# Designing an antibody Fv against a putative gamma-glutamylcyclotransferase

Target, putative gamma-glutamylcyclotransferase: MTHLFTYGSLMFEDVWNRLVKGNYLSQKATLNGYARRSVKEDEYPVIFQADELVEGVVYYDINEEDMVILDTFEGEYYERKEVELLVKDELIRACVYVLKEKHFDIIDPKPWSEALFATEGIKRFLANYKGFA

Starting Fv: VH: DVQLQESGPSLVKPSQTLSLTCSVTGDPITNRFWSWIRKFPGNRLEYMGYVSRRGSTSYNPSLKSRISITRDTSKNQYYLDLNSVTTEDTATYYCANDAGSYWGQGTLVTVSA VL: DIVLTQSPATLSVTPGNSVSLSCRASQSVEIYLHWYQQKSHESPRLLIKYTKIRESGIPSRFSGSGSGTDFTLSINSVETEDFGMYFCQQVYTDAKTFGGGTKLEIK

Predicted complex (target, then binder):
Amino acid sequence: MTHLFTYGSLMFEDVWNRLVKGNYLSQKATLNGYARRSVKEDEYPVIFQADELVEGVVYYDINEEDMVILDTFEGEYYERKEVELLVKDELIRACVYVLKEKHFDIIDPKPWSEALFATEGIKRFLANYKGFA
Amino acid sequence: DVQLQESGPSLVKPSQTLSLTCSVTGDPITNRFWSWIRKFPGNRLEYMGYVSRRGSTSYNPSLKSRISITRDTSKNQYYLDLNSVTTEDTATYYCANDAGSYWGQGTLVTVSA
Amino acid sequence: DIVLTQSPATLSVTPGNSVSLSCRASQSVEIYLHWYQQKSHESPRLLIKYTKIRESGIPSRFSGSGSGTDFTLSINSVETEDFGMYFCQQVYTDAKTFGGGTKLEIK
């Protein structure tokens, strides 16, 4: 059973519900010590260590079958790391997918826009991602 | 492990095109961004540009009218073409992944009549 | 164009002492600043990426700090293998400009 912090495409139910079988409670959460940035040529963001805050969503108590699916969905560019999250003034341990350092060349200096993803990027993301087949 | 090797001529005449090949082993070139960097006499480094994991390019604006970076995914190679060279293009040319973790050993190209 | 000015041009140090190398950008590059070492007849070696992230395999005596326009590479307790050229590079714009370098040499 694993808590998972999400900060990009997985925050959206249209993406999440296509991947996982289980139903999980979720809450808004803050991750300290990371920066979120756009990816060159793609719609999803990455995070990496920096003196910034990332706002996102934590999903609670994800089962192992769904964690395998999520690991496969994230693929080669990400590794899963343990972190501490702030949720309503409480610290909670969770996992998060962080960009592997060997792939830092994909980072775009442009901040990732949740709003732009929600309106336009998600359509292209869902149309092009082959892991849904 | 990722390794890069530059190849091409060591001498090019003014006004010609300088053409170099970077051969990459240990990782498909479709997984990363790949760049060319050169070092002039006097220890000055200049970033030239990259080709992306999907084949798009970005060039240093100072070279934009003369530079072309291309790739061949079947050979796992990418290429530099620098047009209309002058003696000021004499430098050691490096290929590297754009993140800077892996570099070729460099190849000296002299532009001389 | 963003200009990176490194200072000093040459820094002489006795092994075991600590040093700081400066890189100043003509305009903000936020955190998008890398540090490289280059020894004679070798390719550049990435030390620090994105201002303060140490590249894998780089000794902990190397650290980076700064943001915006002012950046520092610190070497705590310089060792004899540390002598050589040090370059900063901004990766904020397509030009990805390098600084002019600092030569670190034995005193």
């Amino acid at each position: 059973m694993t808590h998972l912090f999400t900060y990009g495409s997985l925050m959206f139910e249209d993406v999440w519900n296509r991947l996982v079988k289980g139903n999980y409670l979720s809450q808004k959460a803050t991750l300290n010590g990371y920066a979120r940035r756009s990816v060159k040529e793609d719609e999803y963001p990455v995070i990496f260590q920096a003196d910034e805050l990332v706002e996102g969503v934590v999903y609670y108590d994800i089962n192992e079958e769904d964690m395998v699916i999520l690991d496969t969905f994230e693929g080669e560019y990400y590794e899963r790391k343990e972190v501490e999250l702030l949720v309503k003034d409480e610290l909670i341990r969770a996992c998060v997918y962080v960009l592997k350092e060997k792939h830092f060349d994909i980072i775009d200096p442009k901040p990732w826009s949740e709003a732009l993803f929600a309106t336009e990027g998600i359509k292209r993301f869902l149309a092009n991602y082959k892991g849904f087949a | 492990d990722v390794q890069l090797q530059e190849s091409g001529p060591s001498l090019v005449k003014p006004s010609q095109t300088l053409s170099l090949t970077c051969s990459v082993t240990g990782d498909p070139i479709t997984n990363r961004f790949w760049s060319w960097i050169r070092k002039f006499p006097g220890n000055r480094l200049e970033y030239m540009g990259y080709v992306s994991r999907r084949g798009s390019t970005s060039y240093n604006p100072s070279l934009k009218s003369r530079i072309s970076i291309t790739r061949d995914t079947s050979k796992n190679q990418y290429y530099l073409d620098l047009n209309s060279v002058t003696t000021e293009d004499t430098a050691t040319y490096y290929c590297a992944n754009d993140a800077g973790s892996y570099w070729g050993q460099g190849t000296l190209v002299t532009v001389s009549a | 164009d963003i200009v990176l000015t490194q200072s000093p041009a040459t820094l002489s140090v006795t092994p075991g002492n600590s040093v700081s190398l400066s890189c100043r950008a003509s305009q903000s590059v936020e955190i998008y600043l890398h540090w490289y070492q280059q020894k004679s007849h070798e390719s550049p070696r990435l030390l620090i990426k994105y201002t303060k992230i140490r590249e894998s395999g780089i000794p902990s005596r190397f650290s980076g700090s700064g943001s915006g326009t002012d950046f520092t590479l610190s070497i705590n307790s310089v060792e004899t293998e540390d002598f050589g050229m040090y370059f900063c590079q901004q990766v904020y714009t397509d030009a990805k400009t390098f600084g002019g370098g600092t030569k670190l040499e034995i005193k």

All structures and outcomes here come from computational prediction rather than experiment.

## CDR-H1 and CDR-L1

H:R32N/L:Y32R is a large predicted loss for binding. (H: and L: mark the binder's heavy and light chains, target residues have no prefix, and each chain is numbered sequentially.) In the starting design, our first incumbent, H:R32 hydrogen-bonds to the K102 backbone, while L:Y32 hydrogen-bonds to R37 and the P109 backbone and rests on P109. The variant cannot be placed reliably. Trading a ring for a positive charge beside R37 is a plausible cause, though either mutation could be responsible.

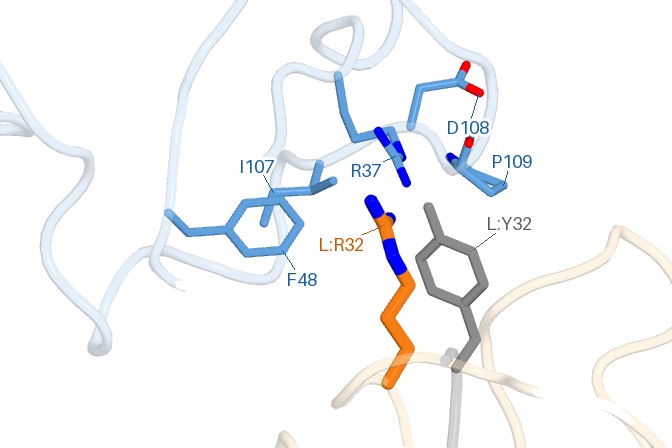
L:Y32R near R37, F48 and P109, with the old side chain gray, the new one orange and target residues blue. Throughout, dashed lines are the polar contacts of just the one model drawn; the text follows the consensus of the predictions, so the two can differ.

## The K40–D42 loop and the F104–I106 helix

H:S52N/H:D98E leaves the binder's modelled hold on the target much looser. H:S52 in CDR-H2 hydrogen-bonds to E41, and H:D98 in CDR-H3 grazes K40 and D105. Both replacements are longer and may not fit, but the variant's position is too uncertain to tell.

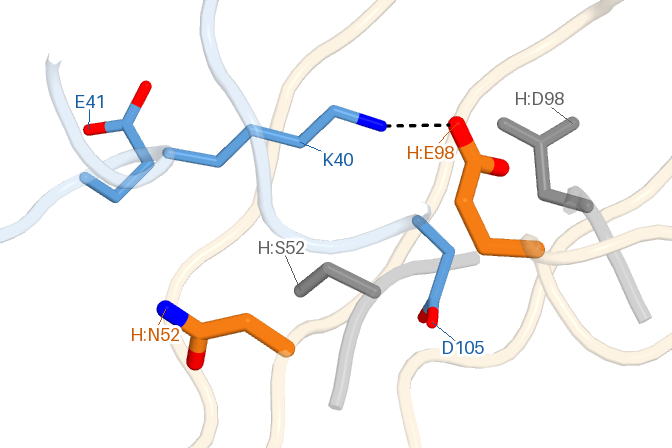
H:S52N and H:D98E with K40, E41 and D105.

The H:S52V/L:Y50W variant's predicted binding falls far short of the incumbent's, again without a dependable binding mode. Valine cannot make serine's hydrogen bond to E41. In CDR-L2, tryptophan enlarges a ring that lies against F104 and I107 and removes its hydroxyl. Both H:S52 replacements fare badly, suggesting a small polar site, although neither comes alone.

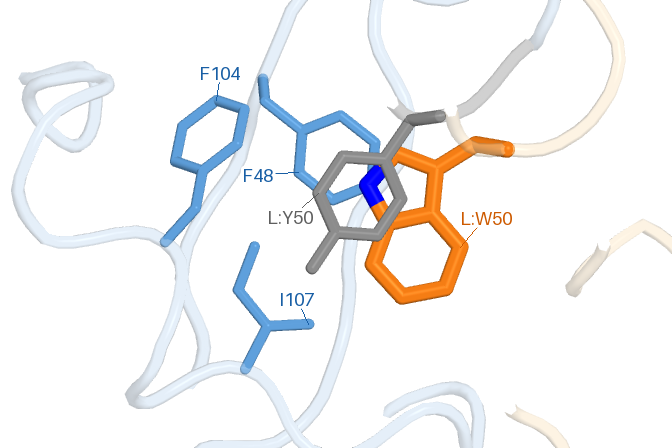
L:Y50W with F48, F104 and I107.

H:Y50F/H:S56D is expected to weaken binding sharply, and no trustworthy complex emerges. H:Y50 only brushes K40, whereas H:S56 hydrogen-bonds to E41. Aspartate would put one carboxylate beside another, so repulsion is a reasonable guess.

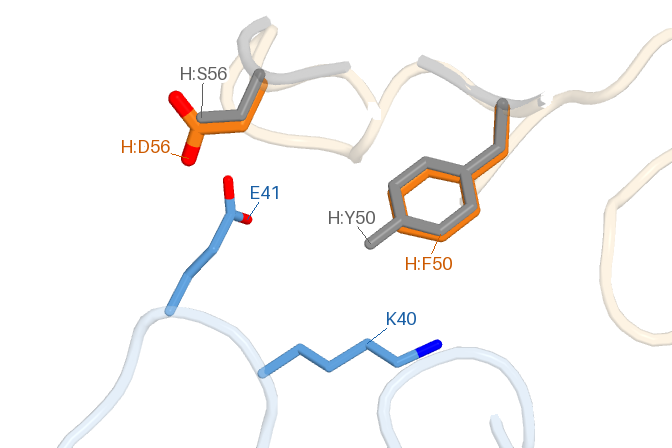
H:Y50F and H:S56D near K40 and E41, with the variant overlaid on the earlier design's pose.

The H:T30Y/H:F33Y/H:R53N complex is predicted to bind far less tightly than the incumbent. H:T30 is marginal to Y77, but H:F33 sits against K40, D105 and I106. H:R53 forms a salt bridge with D42, hydrogen-bonds to Y44 and Y77, and leans on Y77 and I106. Asparagine probably lacks that reach, but three changes and an unresolved pose prevent assigning blame.

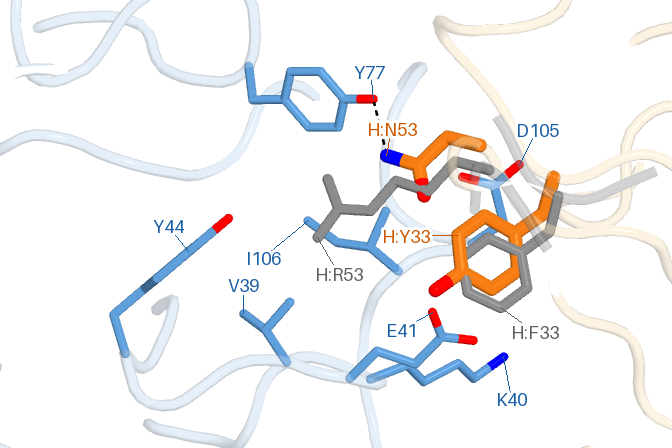
H:F33Y and H:R53N amid K40, Y44, Y77, D105 and I106.

H:R53K/H:S56R/H:A99V is a predicted gain for binding and becomes the incumbent. H:K53 gives up D42 and Y44 for a salt bridge to D105 and a hydrogen bond to H103, retaining contact with Y77 and I106. H:R56 lies against E41 instead of hydrogen-bonding to it. H:V99 extends alanine's D105 contact to F104, which L:I53 now also touches. Better coverage of the helix may explain the gain, but the credit belongs to the set.

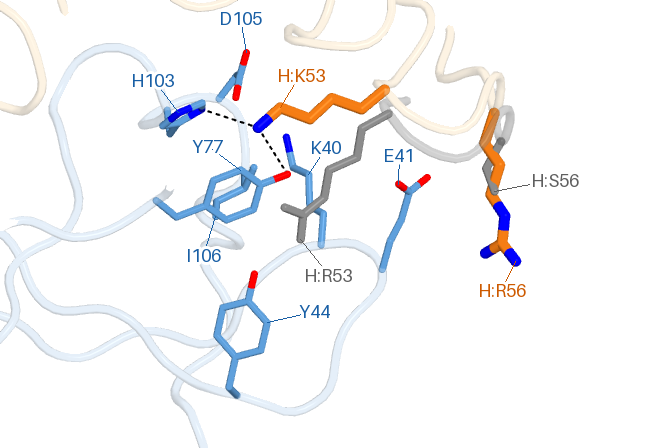
H:R53K and H:S56R with E41, Y44, Y77, H103 and D105.

## Around F48 and P109

H:Y50E/L:R54P/L:Y92F loosens the computed hold greatly, leaving no convincing placement. H:Y50 is peripheral to K40, L:R54 has no consistent target contact, and L:Y92 in CDR-L3 rests on P109. These contacts explain little; the new glutamate or proline might disturb the Fv itself.

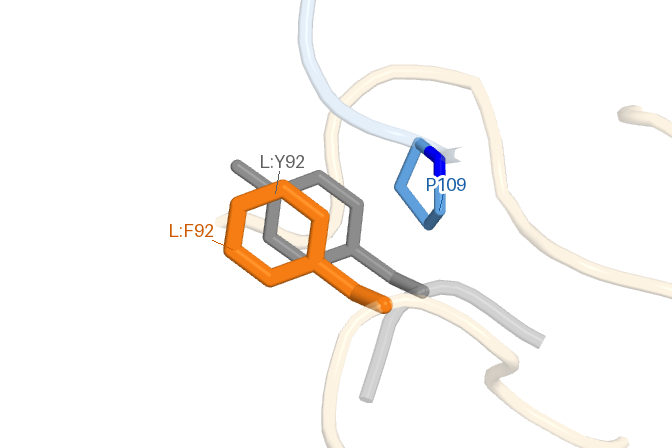
L:Y92F beside P109.

The H:T57A/L:Y32F variant outperforms the incumbent in predicted binding and replaces it. Neither residue at H:57 steadily touches the target. L:F32 forfeits the hydrogen bond to R37 but spreads from P109 onto F48 and I107, a greasy patch that plausibly suits a ring without a hydroxyl. Meanwhile, L:Y50 gains a hydrogen bond to the D105 backbone, H:F33 loses its D105 contacts, and H:K53 releases H103.

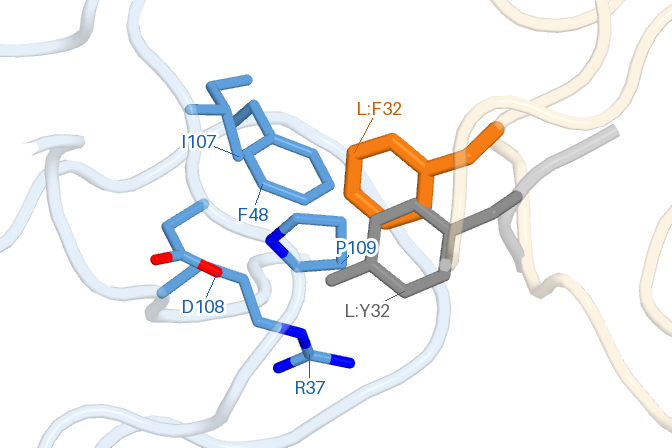
L:Y32F with R37, F48, I107 and P109.

H:S58T/L:I31S strengthens modelled binding, so both mutations are carried forward. H:58 stays off the target, and L:S31 merely skims F48, A50 and E52 where isoleucine pressed on F48. H:F33 recovers its D105 contacts, while L:Y50 loses its hydrogen bonds to the target backbone and H:R56 eases off E41. The local contacts do not explain the gain; perhaps the smaller residue lets the Fv settle differently.

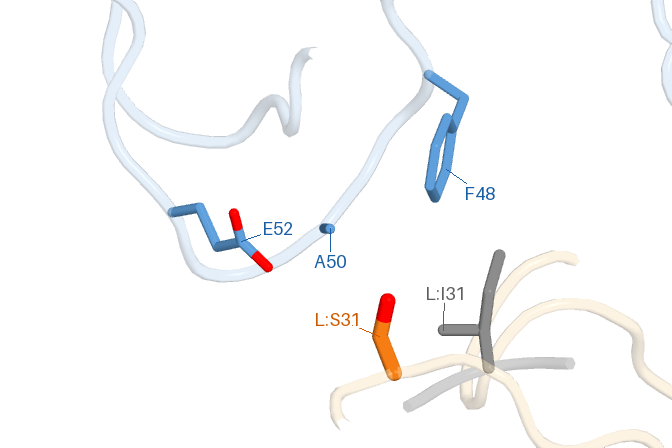
L:I31S beside F48, A50 and E52.

The H:R32W/L:F32W complex is expected to be much weaker than the incumbent. H:W32 removes a positive charge near K102 but makes only glancing contact with K102 and D105. L:W32 keeps F48, I107 and P109 while losing R37. The H:V99–F104, H:K53–H103 and L:K49–E101 contacts also slip, suggesting that the added bulk displaces the binder.

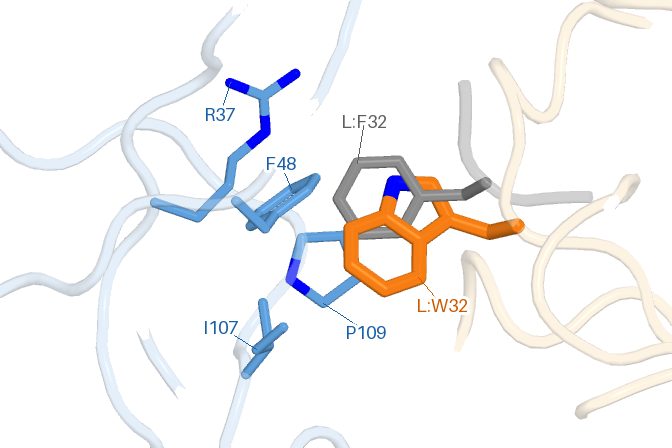
L:F32W with R37, F48, I107 and P109.

## CDR-H1, CDR-H2 and the light-chain contacts

H:F33T/L:S31D is a heavy loss for predicted binding. H:T33 keeps the D105 contacts, including the hydrogen bond from its own backbone, but no longer reaches K40 or I106. L:D31 brings a negative charge near E52. H:K53 loses D105 and H103, and H:V99 loses F104. A new H:D98–K40 salt bridge apparently cannot offset the lost packing and possible repulsion.

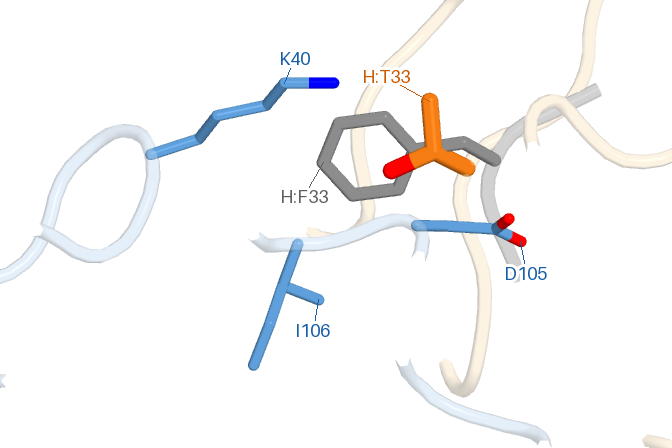
H:F33T with K40, D105 and I106.

H:R56N/L:F32Y leaves the modelled grip far looser. H:N56 hydrogen-bonds to and presses on E41, which arginine only grazed. L:Y32 regains its hydrogen bond to R37 but gives up F48 and I107, and the H:K53–D105 salt bridge disappears. Together with the earlier L:Y32F step, this suggests that nonpolar packing is worth more here than the hydroxyl, though neither step isolates it.

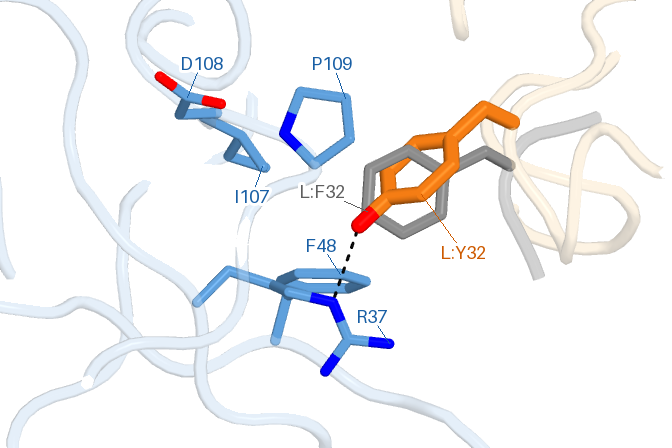
L:F32Y with R37, F48, I107 and P109.

The H:F33N/H:R54H variant underperforms the incumbent in computed binding. H:N33 adds a hydrogen bond to the D105 backbone but, like threonine, abandons K40 and I106. H:H54 scarcely meets E41, losing arginine's hydrogen bond to that backbone and its salt bridge with D42. H:K53 again loses D105 and H103. The acidic loop probably prefers a long cation at H:54.

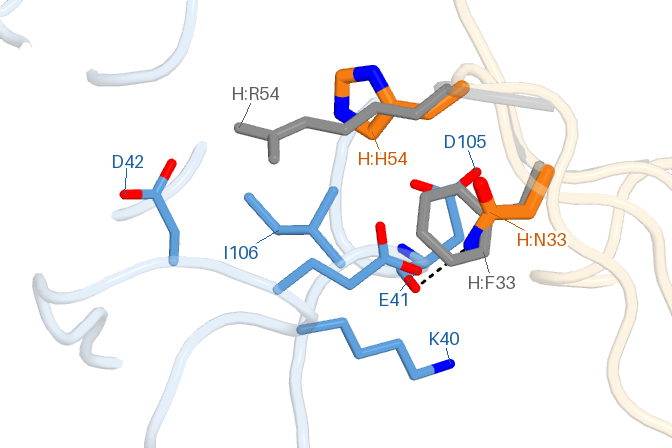
H:F33N and H:R54H with K40, E41, D42, D105 and I106.

H:K53E/L:Y50F leaves predicted binding about where it is, and the incumbent stays. H:E53 hydrogen-bonds to and rests on Y77 but loses H103, D105 and I106. L:F50 covers F48, F104 and I107 just as tyrosine does. Tolerating a charge reversal suggests that the D105 salt bridge is dispensable, unless L:Y50F or the new H:R32–K102 and L:F32–D108 contacts compensate.

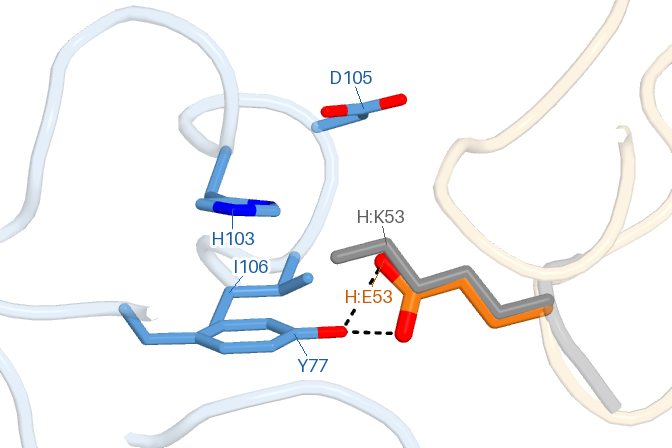
H:K53E with Y77, H103, D105 and I106.

The H:V99S/L:S31Y/L:F32L complex is predicted to bind far less tightly, and its geometry is uncertain. Serine removes nonpolar surface facing F104 and D105, tyrosine adds bulk beside F48, A50 and E52, and leucine replaces the ring spanning R37, F48, I107 and P109. Any of these could contribute.

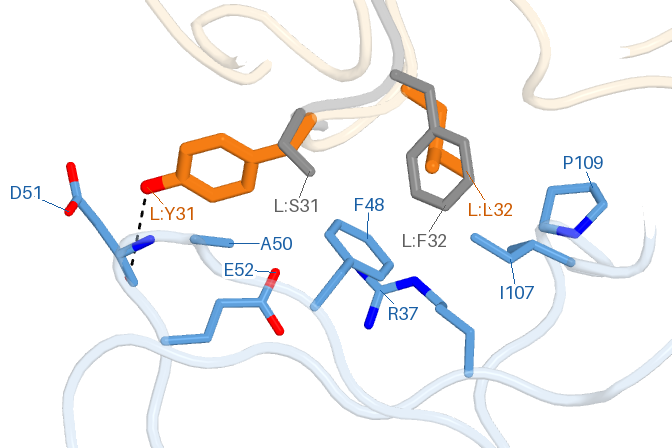
L:S31Y and L:F32L with R37, F48, E52, I107 and P109.

## The whole interface

The best design carries H:R53K/H:S56R/H:T57A/H:S58T/H:A99V/L:I31S/L:Y32F. It has a confidently modelled interface and far better predicted binding than the start.

Final Fv: VH: DVQLQESGPSLVKPSQTLSLTCSVTGDPITNRFWSWIRKFPGNRLEYMGYVSKRGRATYNPSLKSRISITRDTSKNQYYLDLNSVTTEDTATYYCANDVGSYWGQGTLVTVSA VL: DIVLTQSPATLSVTPGNSVSLSCRASQSVESFLHWYQQKSHESPRLLIKYTKIRESGIPSRFSGSGSGTDFTLSINSVETEDFGMYFCQQVYTDAKTFGGGTKLEIK

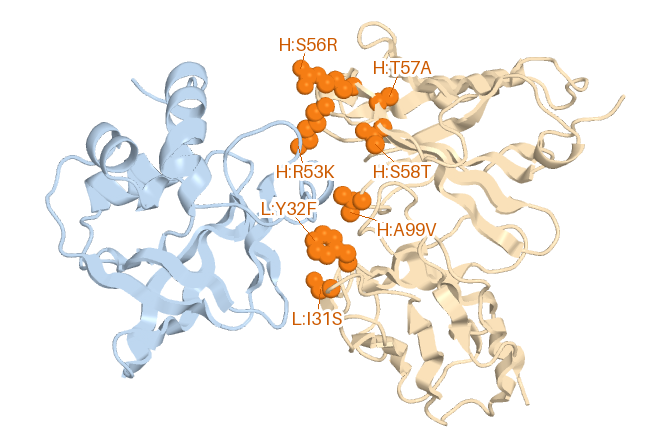
The final complex, target pale blue and binder pale orange, with side chains that differ from the start as orange spheres.

The predictions favor nonpolar coverage of F48, the F104–I106 helix, I107 and P109. That means phenylalanine at L:32 and H:33, valine at H:99, and tyrosine or phenylalanine at L:50, with L:Y92 retained against P109. At the acidic loop, they favor a small hydrogen-bonding H:S52 for E41 and a long, positive H:R54 for D42. H:53 keeps a hydrogen bond to Y77 with arginine, lysine or glutamate, so its charge appears negotiable. Salt bridges from L:E30 to R37, L:K49 to E101 and L:K52 to D51 complete the modelled interface, but go untested.

Since every step combines mutations, the cautions are inferences too. Keep L:31 small and neutral, and avoid acids at H:56, tryptophan at L:32 or L:50, and trading the packing of H:F33 or L:F32 for an extra hydrogen bond.